Redesigning an antibody against head decoration protein D

The target was bacteriophage lambda head decoration protein D, from Cetobacterium: MDKTLKTDNLFNGYIAPRVVKGVEVEAGTYLRGTAIGEVAGTFKQIGESTYEATTLYGIVANDVTLASKGKVEVYLSGEFNKEALNVKSGANVNDLVIPGRKIGIFIS

The starting antibody Fv, with each chain numbered sequentially, was: VH: QVQLVQSGAEVKKPGSSVKVSCKASGGSLSDYAVSWVRQAPGQGLEWMGGINRKHGMLNYAQKFQGRVTITADESTSTAYMELSSLRSEDTAVYYCARSPREIPLQELPYWGRGTLVTVSS VL: DIQMTQSPSTLSASVGDRVTITCRASEGIPYQLAWYQQKPGKAPKLLIYKADFLQSGVPSRFSGSRSGTEFTLTISSLQPDDFATYYCQQFYGFLYTFGGGTKVEIK

In silico complex, binder last:
Amino acid sequence: MDKTLKTDNLFNGYIAPRVVKGVEVEAGTYLRGTAIGEVAGTFKQIGESTYEATTLYGIVANDVTLASKGKVEVYLSGEFNKEALNVKSGANVNDLVIPGRKIGIFIS
Amino acid sequence: QVQLVQSGAEVKKPGSSVKVSCKASGGSLSDYAVSWVRQAPGQGLEWMGGINRKHGMLNYAQKFQGRVTITADESTSTAYMELSSLRSEDTAVYYCARSPREIPLQELPYWGRGTLVTVSS
Amino acid sequence: DIQMTQSPSTLSASVGDRVTITCRASEGIPYQLAWYQQKPGKAPKLLIYKADFLQSGVPSRFSGSRSGTEFTLTISSLQPDDFATYYCQQFYGFLYTFGGGTKVEIK
Repeated sequence: MDKTLKTDNLFNGYIAPRVVKGVEVEAGTYLRGTAIGEVAGTFKQIGESTYEATTLYGIVANDVTLASKGKVEVYLSGEFNKEALNVKSGANVNDLVIPGRKIGIFIS
Repeated sequence: QVQLVQSGAEVKKPGSSVKVSCKASGGSLSDYAVSWVRQAPGQGLEWMGGINRKHGMLNYAQKFQGRVTITADESTSTAYMELSSLRSEDTAVYYCARSPREIPLQELPYWGRGTLVTVSS
Repeated sequence: DIQMTQSPSTLSASVGDRVTITCRASEGIPYQLAWYQQKPGKAPKLLIYKADFLQSGVPSRFSGSRSGTEFTLTISSLQPDDFATYYCQQFYGFLYTFGGGTKVEIK
């Protein structure tokens, strides 16, 4: 029995091109759908200090747990299901909508 | 391979309008973002505007606001650019270009061959 | 509108030379920049997108980079096929803007 455990609901529709980039992040667990921001060449989850929604860079493509600094792959564009996106506690996924549209990340 | 087929060359008088068409061969165009870009003789590329009906995008460069109308016909997979109140400075090759995916605000890998519009006094 | 200042406007180079072309954006455009090549009588051809991604079918001697609002196209070893005009283009915030172009001439 193939149990994908859940229907993969990150994308709206089935035509999401796979333009991904590996970016270096701190140790931690990054789930598929985690929003990553960029400030001065450094990448962290949206909701970290200074990584507000306006710093949005990409969306984590695959679950990964990093014991130390390492790379995660992020989508740089696409159509994304809001309910499948993750930000750090205290931040709000709704705040990604406008910044995302400016860089080709469409959230709905 | 995506091919964008544009309407033929036109000669227009000052003050008139021109409507250039752009049709994708072998696929839908209306779900993609389409940009219109012009190039006057010996000059650089100039973006005029773009449309993506799927995401509700319709934007014009400030220079052309009020004179350009960009539309798309879903039933015929054809995009149109209409430029009104033509002047001799509007003599140029007009290109359509399409996004790689059904997502706007992307690069432009697919281009039509261009339509020469000549505005003669 | 975001302005793209491209330099130089013309450069002369020989086969085998390393060629560098620069575009500067008037405001932040993160990585939303593409590079195009155009030969006389032809439509532009996409080379680089998202500042540093090489388009499929484009030779690896072409590369792009970003430092803040400054973007660079590099041709590591110029070939006869590379004599053309190059344009940068930003695609941030629903409005696109081209740079003024750089004509690369044989010398």

All structures and binding changes here were predicted by computer, not measured in the lab.

The first design paired light-chain Lys50Trp with Phe94Asp and was predicted to bind worse. Lys50 had hydrogen-bonded to the target backbone at Leu76 and Ile103, while Phe94 had rested against target Arg101. The variant could not be placed reliably, and neither swap could be singled out.

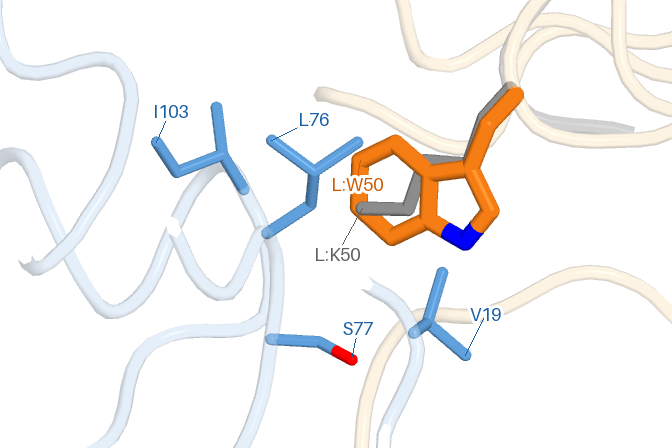
Light-chain Lys50Trp overlaid on the earlier pose near target Leu76 and Ile103, with the old side chain gray, the new one orange and target residues blue. These views use one predicted model apiece and draw its polar contacts as dashes; the discussion ignores those that don't recur across predictions.

With heavy-chain Leu105Phe, the complex was predicted to form far less readily. Leu105, in the CDR-H3 loop, had leaned on target Lys102. A rigid ring may have fitted poorly among these neighbors, but there was no dependable structure to check.

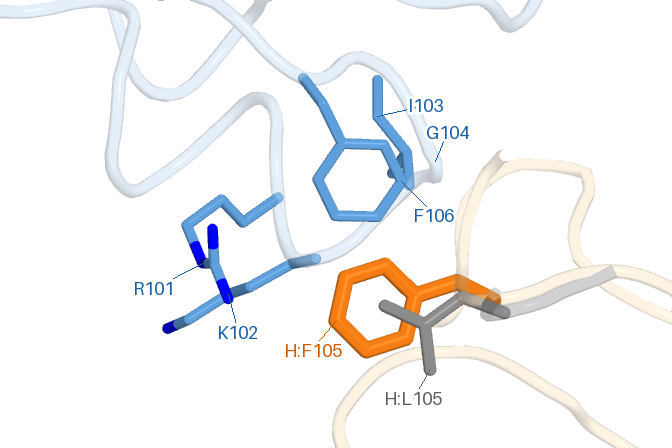
Heavy-chain Leu105Phe overlaid on the earlier pose near target Lys102 and Phe106.

Modelling heavy-chain Arg101Ser suggested much poorer binding. The long arginine had lain against target Pro17, which serine was probably too short to reach, though the variant's position remained uncertain.

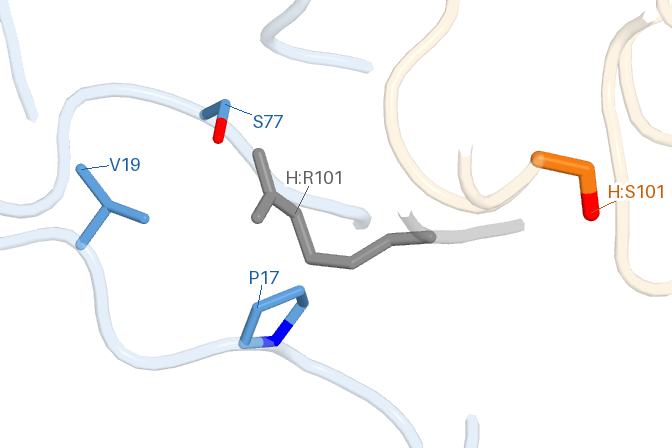
Heavy-chain Arg101Ser overlaid on the earlier pose near target Pro17.

The heavy-chain His55Tyr variant was predicted to bind better and became the current lead. Like histidine, tyrosine offered a ring and a hydrogen-bond donor, so this CDR-H2 position still bonded to target Glu79 and pressed against Phe106. The contacts changed elsewhere: light-chain Tyr31, for instance, gained a bond to the backbone of target Tyr57, while light-chain Lys50 lost its bond to Leu76. The benefit may have been indirect.

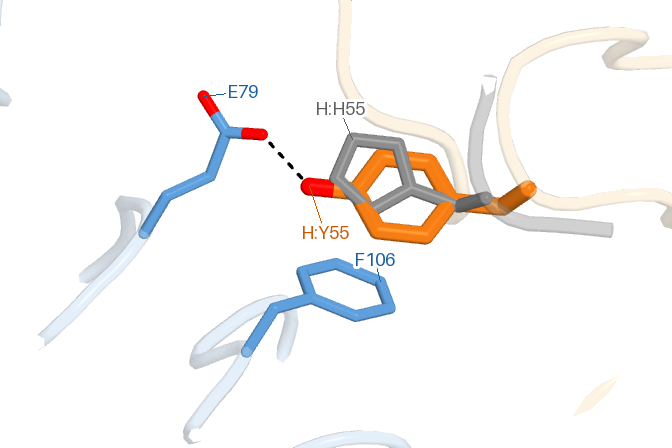
Heavy-chain His55Tyr beside target Glu79 and Phe106.

After light-chain Phe53Trp, the modelled complex formed less readily. Phe53, in CDR-L2, had covered a largely hydrophobic patch made by target Val19, Val20, Lys21 and Leu76. The bulkier tryptophan lost Val19, and light-chain Tyr31 lost its new backbone bond, suggesting that the larger ring unsettled its surroundings.

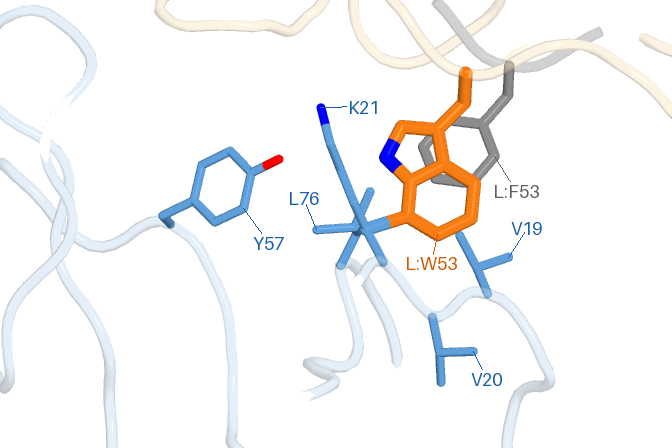
Light-chain Phe53Trp beside target Val19, Val20, Lys21 and Leu76.

Light-chain Pro30Lys with Gln32Met gave better predicted binding, and this design became the current lead. Pro30, in CDR-L1, had made no consistent contact, whereas lysine donated hydrogen bonds to the target backbone at Thr54 and Leu56. Met32 gave up glutamine's bond to the backbone of target Ile103 but stayed against that residue, a natural partner for a nonpolar side chain. Either swap, or both, could have helped.

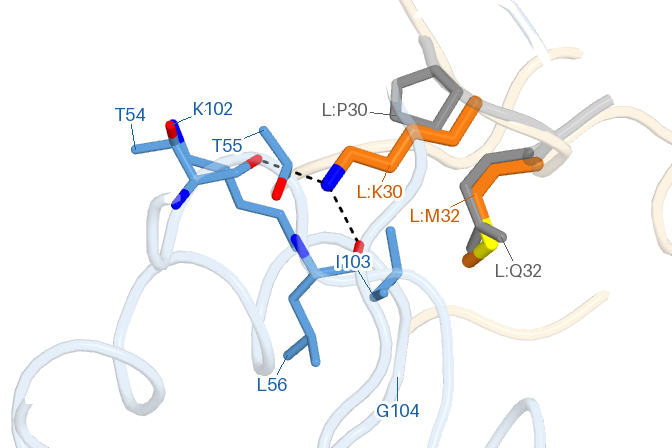
Light-chain Pro30Lys and Gln32Met near target Thr54, Leu56 and Ile103.

The light-chain Tyr31Trp variant showed a steep drop in predicted binding. Tyr31 had nestled among target Tyr57, Leu76 and Ile103, hydrogen-bonding to the backbone of Tyr57 and Leu76. Tryptophan lost those bonds and the Leu76 contact, and neighboring Lys30 let go of target Leu56. The site seemed to suit tyrosine's size and hydroxyl group.

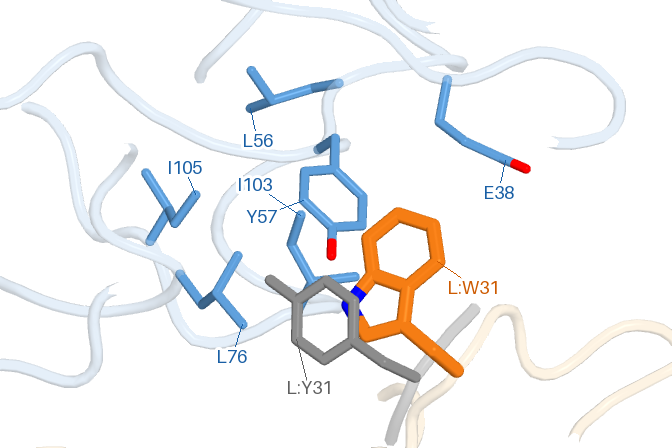
Light-chain Tyr31Trp among target Tyr57, Leu76 and Ile103.

With heavy-chain Tyr55Arg and light-chain Gly93Ala, the complex was expected to form far less readily. The antibody docked differently, with Arg55 beside target Val19 and Val20, away from tyrosine's partners Glu79 and Phe106. Ala93 lacked glycine's backbone-to-backbone bond with target Lys102. Losing a ring or crowding a close backbone approach could each have caused the move.

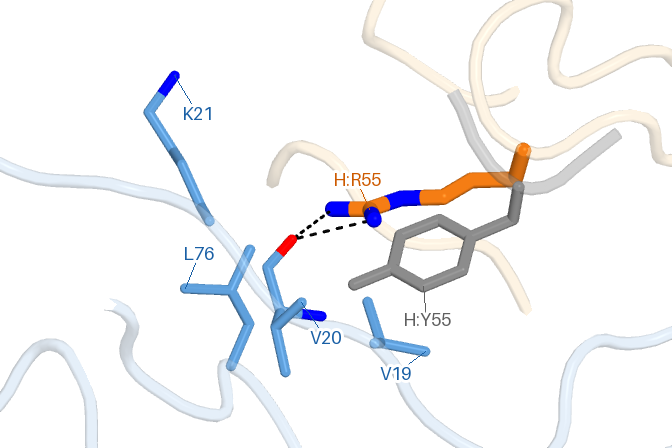
Heavy-chain Tyr55Arg near target Val19 and Val20, with the earlier binder overlaid on the new pose.

Modelling heavy-chain Asn52Phe with Tyr55His suggested better binding, making this the current lead. Asn52 had lacked a steady partner, but phenylalanine met the ring of target Phe106, and heavy-chain Met57 joined it as heavy-chain Ile103 withdrew. The restored His55 kept tyrosine's contacts. Heavy-chain Leu105 also shifted from target Lys102 to Val19. The new aromatic pairing was a plausible source of the gain, though it was never tested alone.

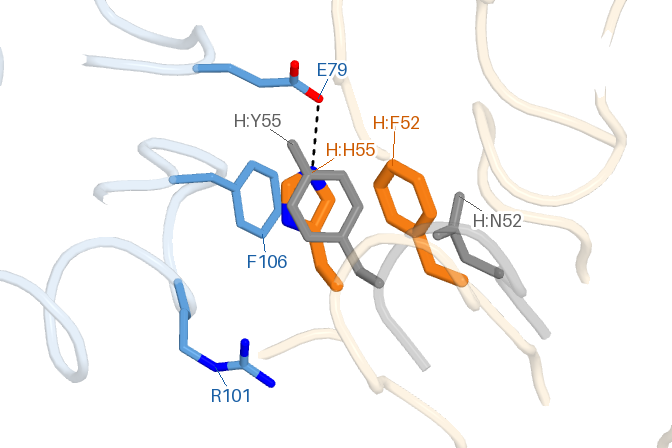
Heavy-chain Asn52Phe and Tyr55His near target Glu79 and Phe106.

Light-chain Phe53Trp, tried on this newer lead, was predicted to bind far worse. Of phenylalanine's patch, tryptophan kept only target Lys21, and light-chain Lys30 and Tyr31 lost their bonds to target Leu56 and Leu76, respectively. Again, the bigger ring appeared to fit badly.

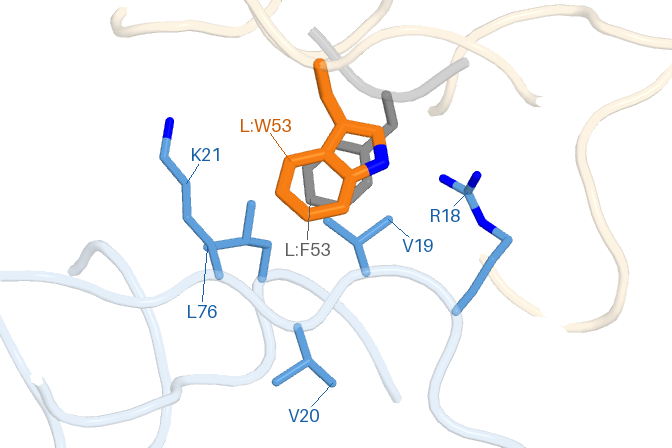
Light-chain Phe53Trp near target Val19, Lys21 and Leu76.

Upon the light-chain Phe53Lys swap, the modelled complex formed far less readily. No trustworthy structure emerged, but a flexible, positive side chain was probably a poor replacement for a ring lying on target Val19 and Leu76, especially beside Lys21.

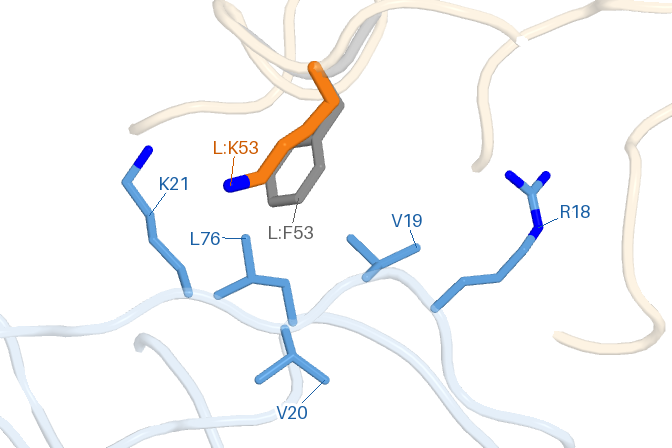
Light-chain Phe53Lys overlaid on the earlier pose near target Val19, Lys21 and Leu76.

Combining heavy-chain Leu105Phe, Gln106Glu and Pro109Ala with light-chain Phe91Gln improved predicted binding, and all four entered the current lead. Position 105 traded target Val19 for Gly104 and Phe106. Glu106 accepted a hydrogen bond from the backbone of target Gly104, which glutamine had only brushed. Position 109 stayed clear of the target, and position 91 still just grazed target Lys102. No single swap could take the credit, but since Leu105Phe alone had hurt the starting design, its effect apparently depended on its surroundings.

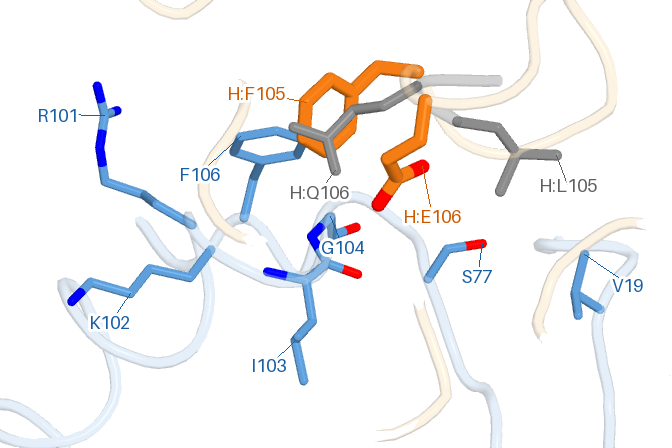
Heavy-chain Leu105Phe and Gln106Glu near target Gly104 and Phe106.

The variant carrying heavy-chain Met57Leu and light-chain Tyr31Gly, Asp52Ser and Tyr92Asp was predicted to bind far worse. Met57 had touched target Arg101 and Phe106, Asp52 had formed a salt bridge with target Lys21, and both tyrosines had flanked target Ile103. Removing two rings and a charge together left no convincing pose, and the blame could not be divided.

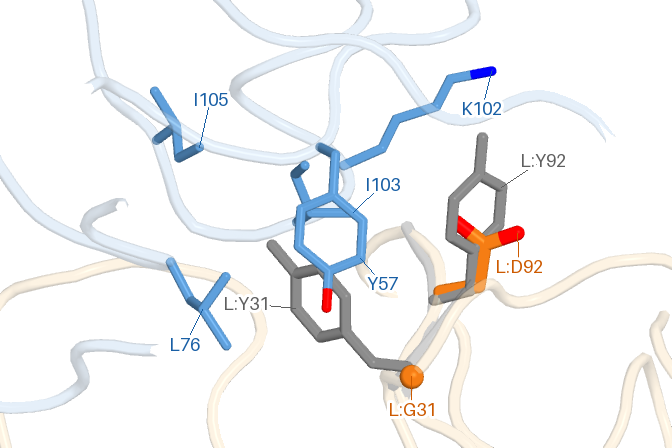
Light-chain Tyr31Gly and Tyr92Asp overlaid on the earlier pose near target Tyr57, Lys102 and Ile103.

With light-chain Lys30Tyr and Gly93Asp, the complex was expected to form much less readily. Both original residues had bonded to the target backbone, Lys30 at Thr54 and Leu56, and Gly93 at Lys102. Tyrosine lacked lysine's flexible amine arm, and aspartate may have crowded glycine's spot, but the model was too uncertain to tell.

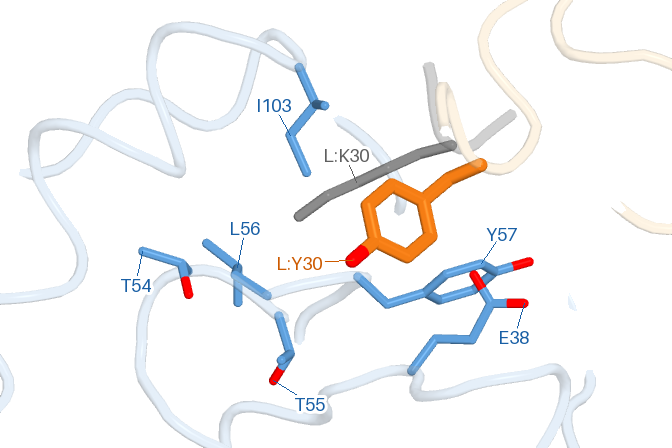
Light-chain Lys30Tyr overlaid on the earlier pose near target Thr54 and Leu56.

Modelling light-chain Lys50Arg with Phe53Asp pointed to much poorer binding. Arg50 stayed against target Leu76 and gained a hydrogen bond to Ser77, but lost Val19. Asp53 made a salt bridge with target Lys21 while abandoning phenylalanine's hydrophobic patch. The new polar contacts apparently could not make up for the lost nonpolar ones.

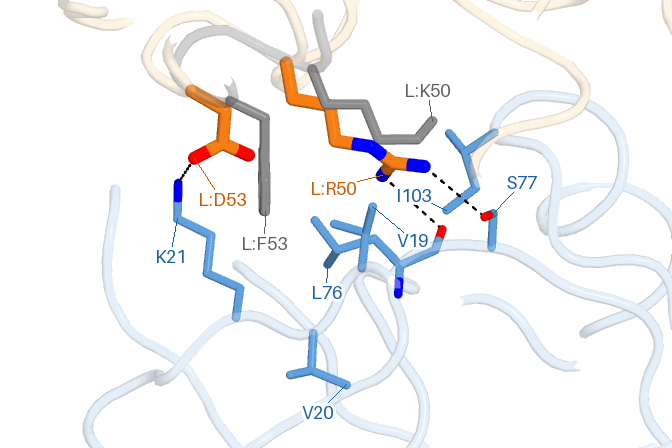
Light-chain Lys50Arg and Phe53Asp near target Val19, Lys21, Leu76 and Ser77.

The light-chain Met32Glu and Tyr92Ala variant brought a large fall in predicted binding. Both original residues had covered target Ile103, with Tyr92 also touching Lys102. The pose was unreliable, but adding a charge beside isoleucine while removing a ring plausibly spoiled that hydrophobic contact.

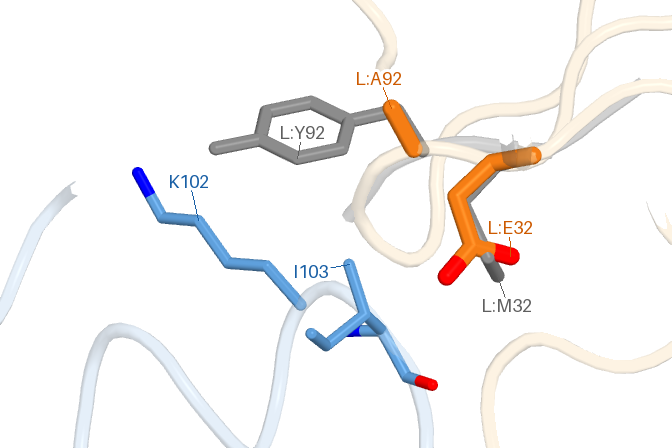
Light-chain Met32Glu and Tyr92Ala overlaid on the earlier pose near target Lys102 and Ile103.

With heavy-chain His55Phe and light-chain Tyr31Leu, Lys50Leu and Tyr92Glu, the complex was predicted to form far less readily. Phenylalanine could not supply histidine's bond to target Glu79, and leucine lacked Tyr31's hydroxyl. Lys50 had lain along target Val19 and Leu76, and Tyr92 along Lys102 and Ile103. With no credible pose, the individual effects stayed unknown.

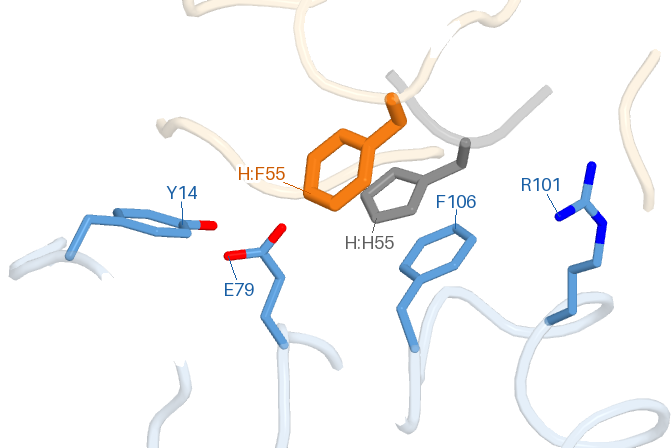
Heavy-chain His55Phe near target Glu79 and Phe106.

The best design overall carried heavy-chain Asn52Phe, Leu105Phe, Gln106Glu and Pro109Ala, plus light-chain Pro30Lys, Gln32Met and Phe91Gln. It had a confidently modelled interface and was predicted to bind far better than the start.

Its sequence was: VH: QVQLVQSGAEVKKPGSSVKVSCKASGGSLSDYAVSWVRQAPGQGLEWMGGIFRKHGMLNYAQKFQGRVTITADESTSTAYMELSSLRSEDTAVYYCARSPREIPFEELAYWGRGTLVTVSS VL: DIQMTQSPSTLSASVGDRVTITCRASEGIKYMLAWYQQKPGKAPKLLIYKADFLQSGVPSRFSGSRSGTEFTLTISSLQPDDFATYYCQQQYGFLYTFGGGTKVEIK

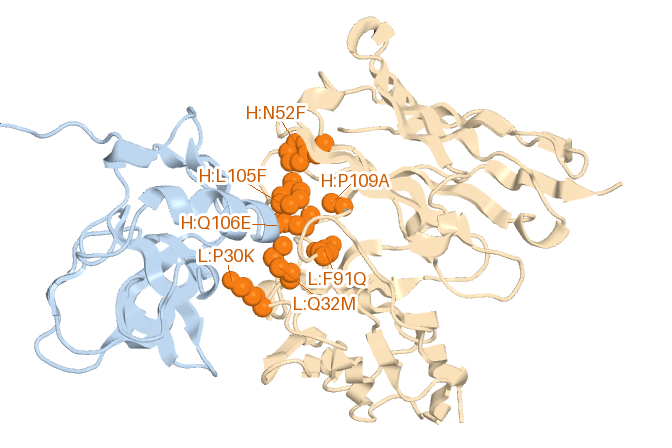
The final complex, with the target pale blue, the antibody pale orange and side chains that differ from the start as orange spheres.

The predictions favored nonpolar cover over three parts of the target. Phe106 was met by heavy-chain Phe52, Met57 and Phe105, and Ile103 by light-chain Tyr31, Met32 and Tyr92. The patch around Val19 and Leu76 preferred phenylalanine at light-chain 53 to every alternative tried.

Polar contacts surrounded these patches in the favored design. Target Glu79 paired with a hydrogen-bonding ring, histidine or tyrosine, at heavy-chain 55, and with heavy-chain Lys54. Light-chain Asp52 and Arg66 formed salt bridges with target Lys21 and Glu38, respectively. The target's backbone was engaged by heavy-chain Glu106 and by light-chain Lys30, Tyr31 and Gly93.

The predictions argued against tryptophan at light-chain 31 or 53, a charge at light-chain 53, and serine in place of heavy-chain Arg101. Replacing light-chain Lys50, Tyr92 or Gly93 also looked risky, although those swaps were only tried alongside others.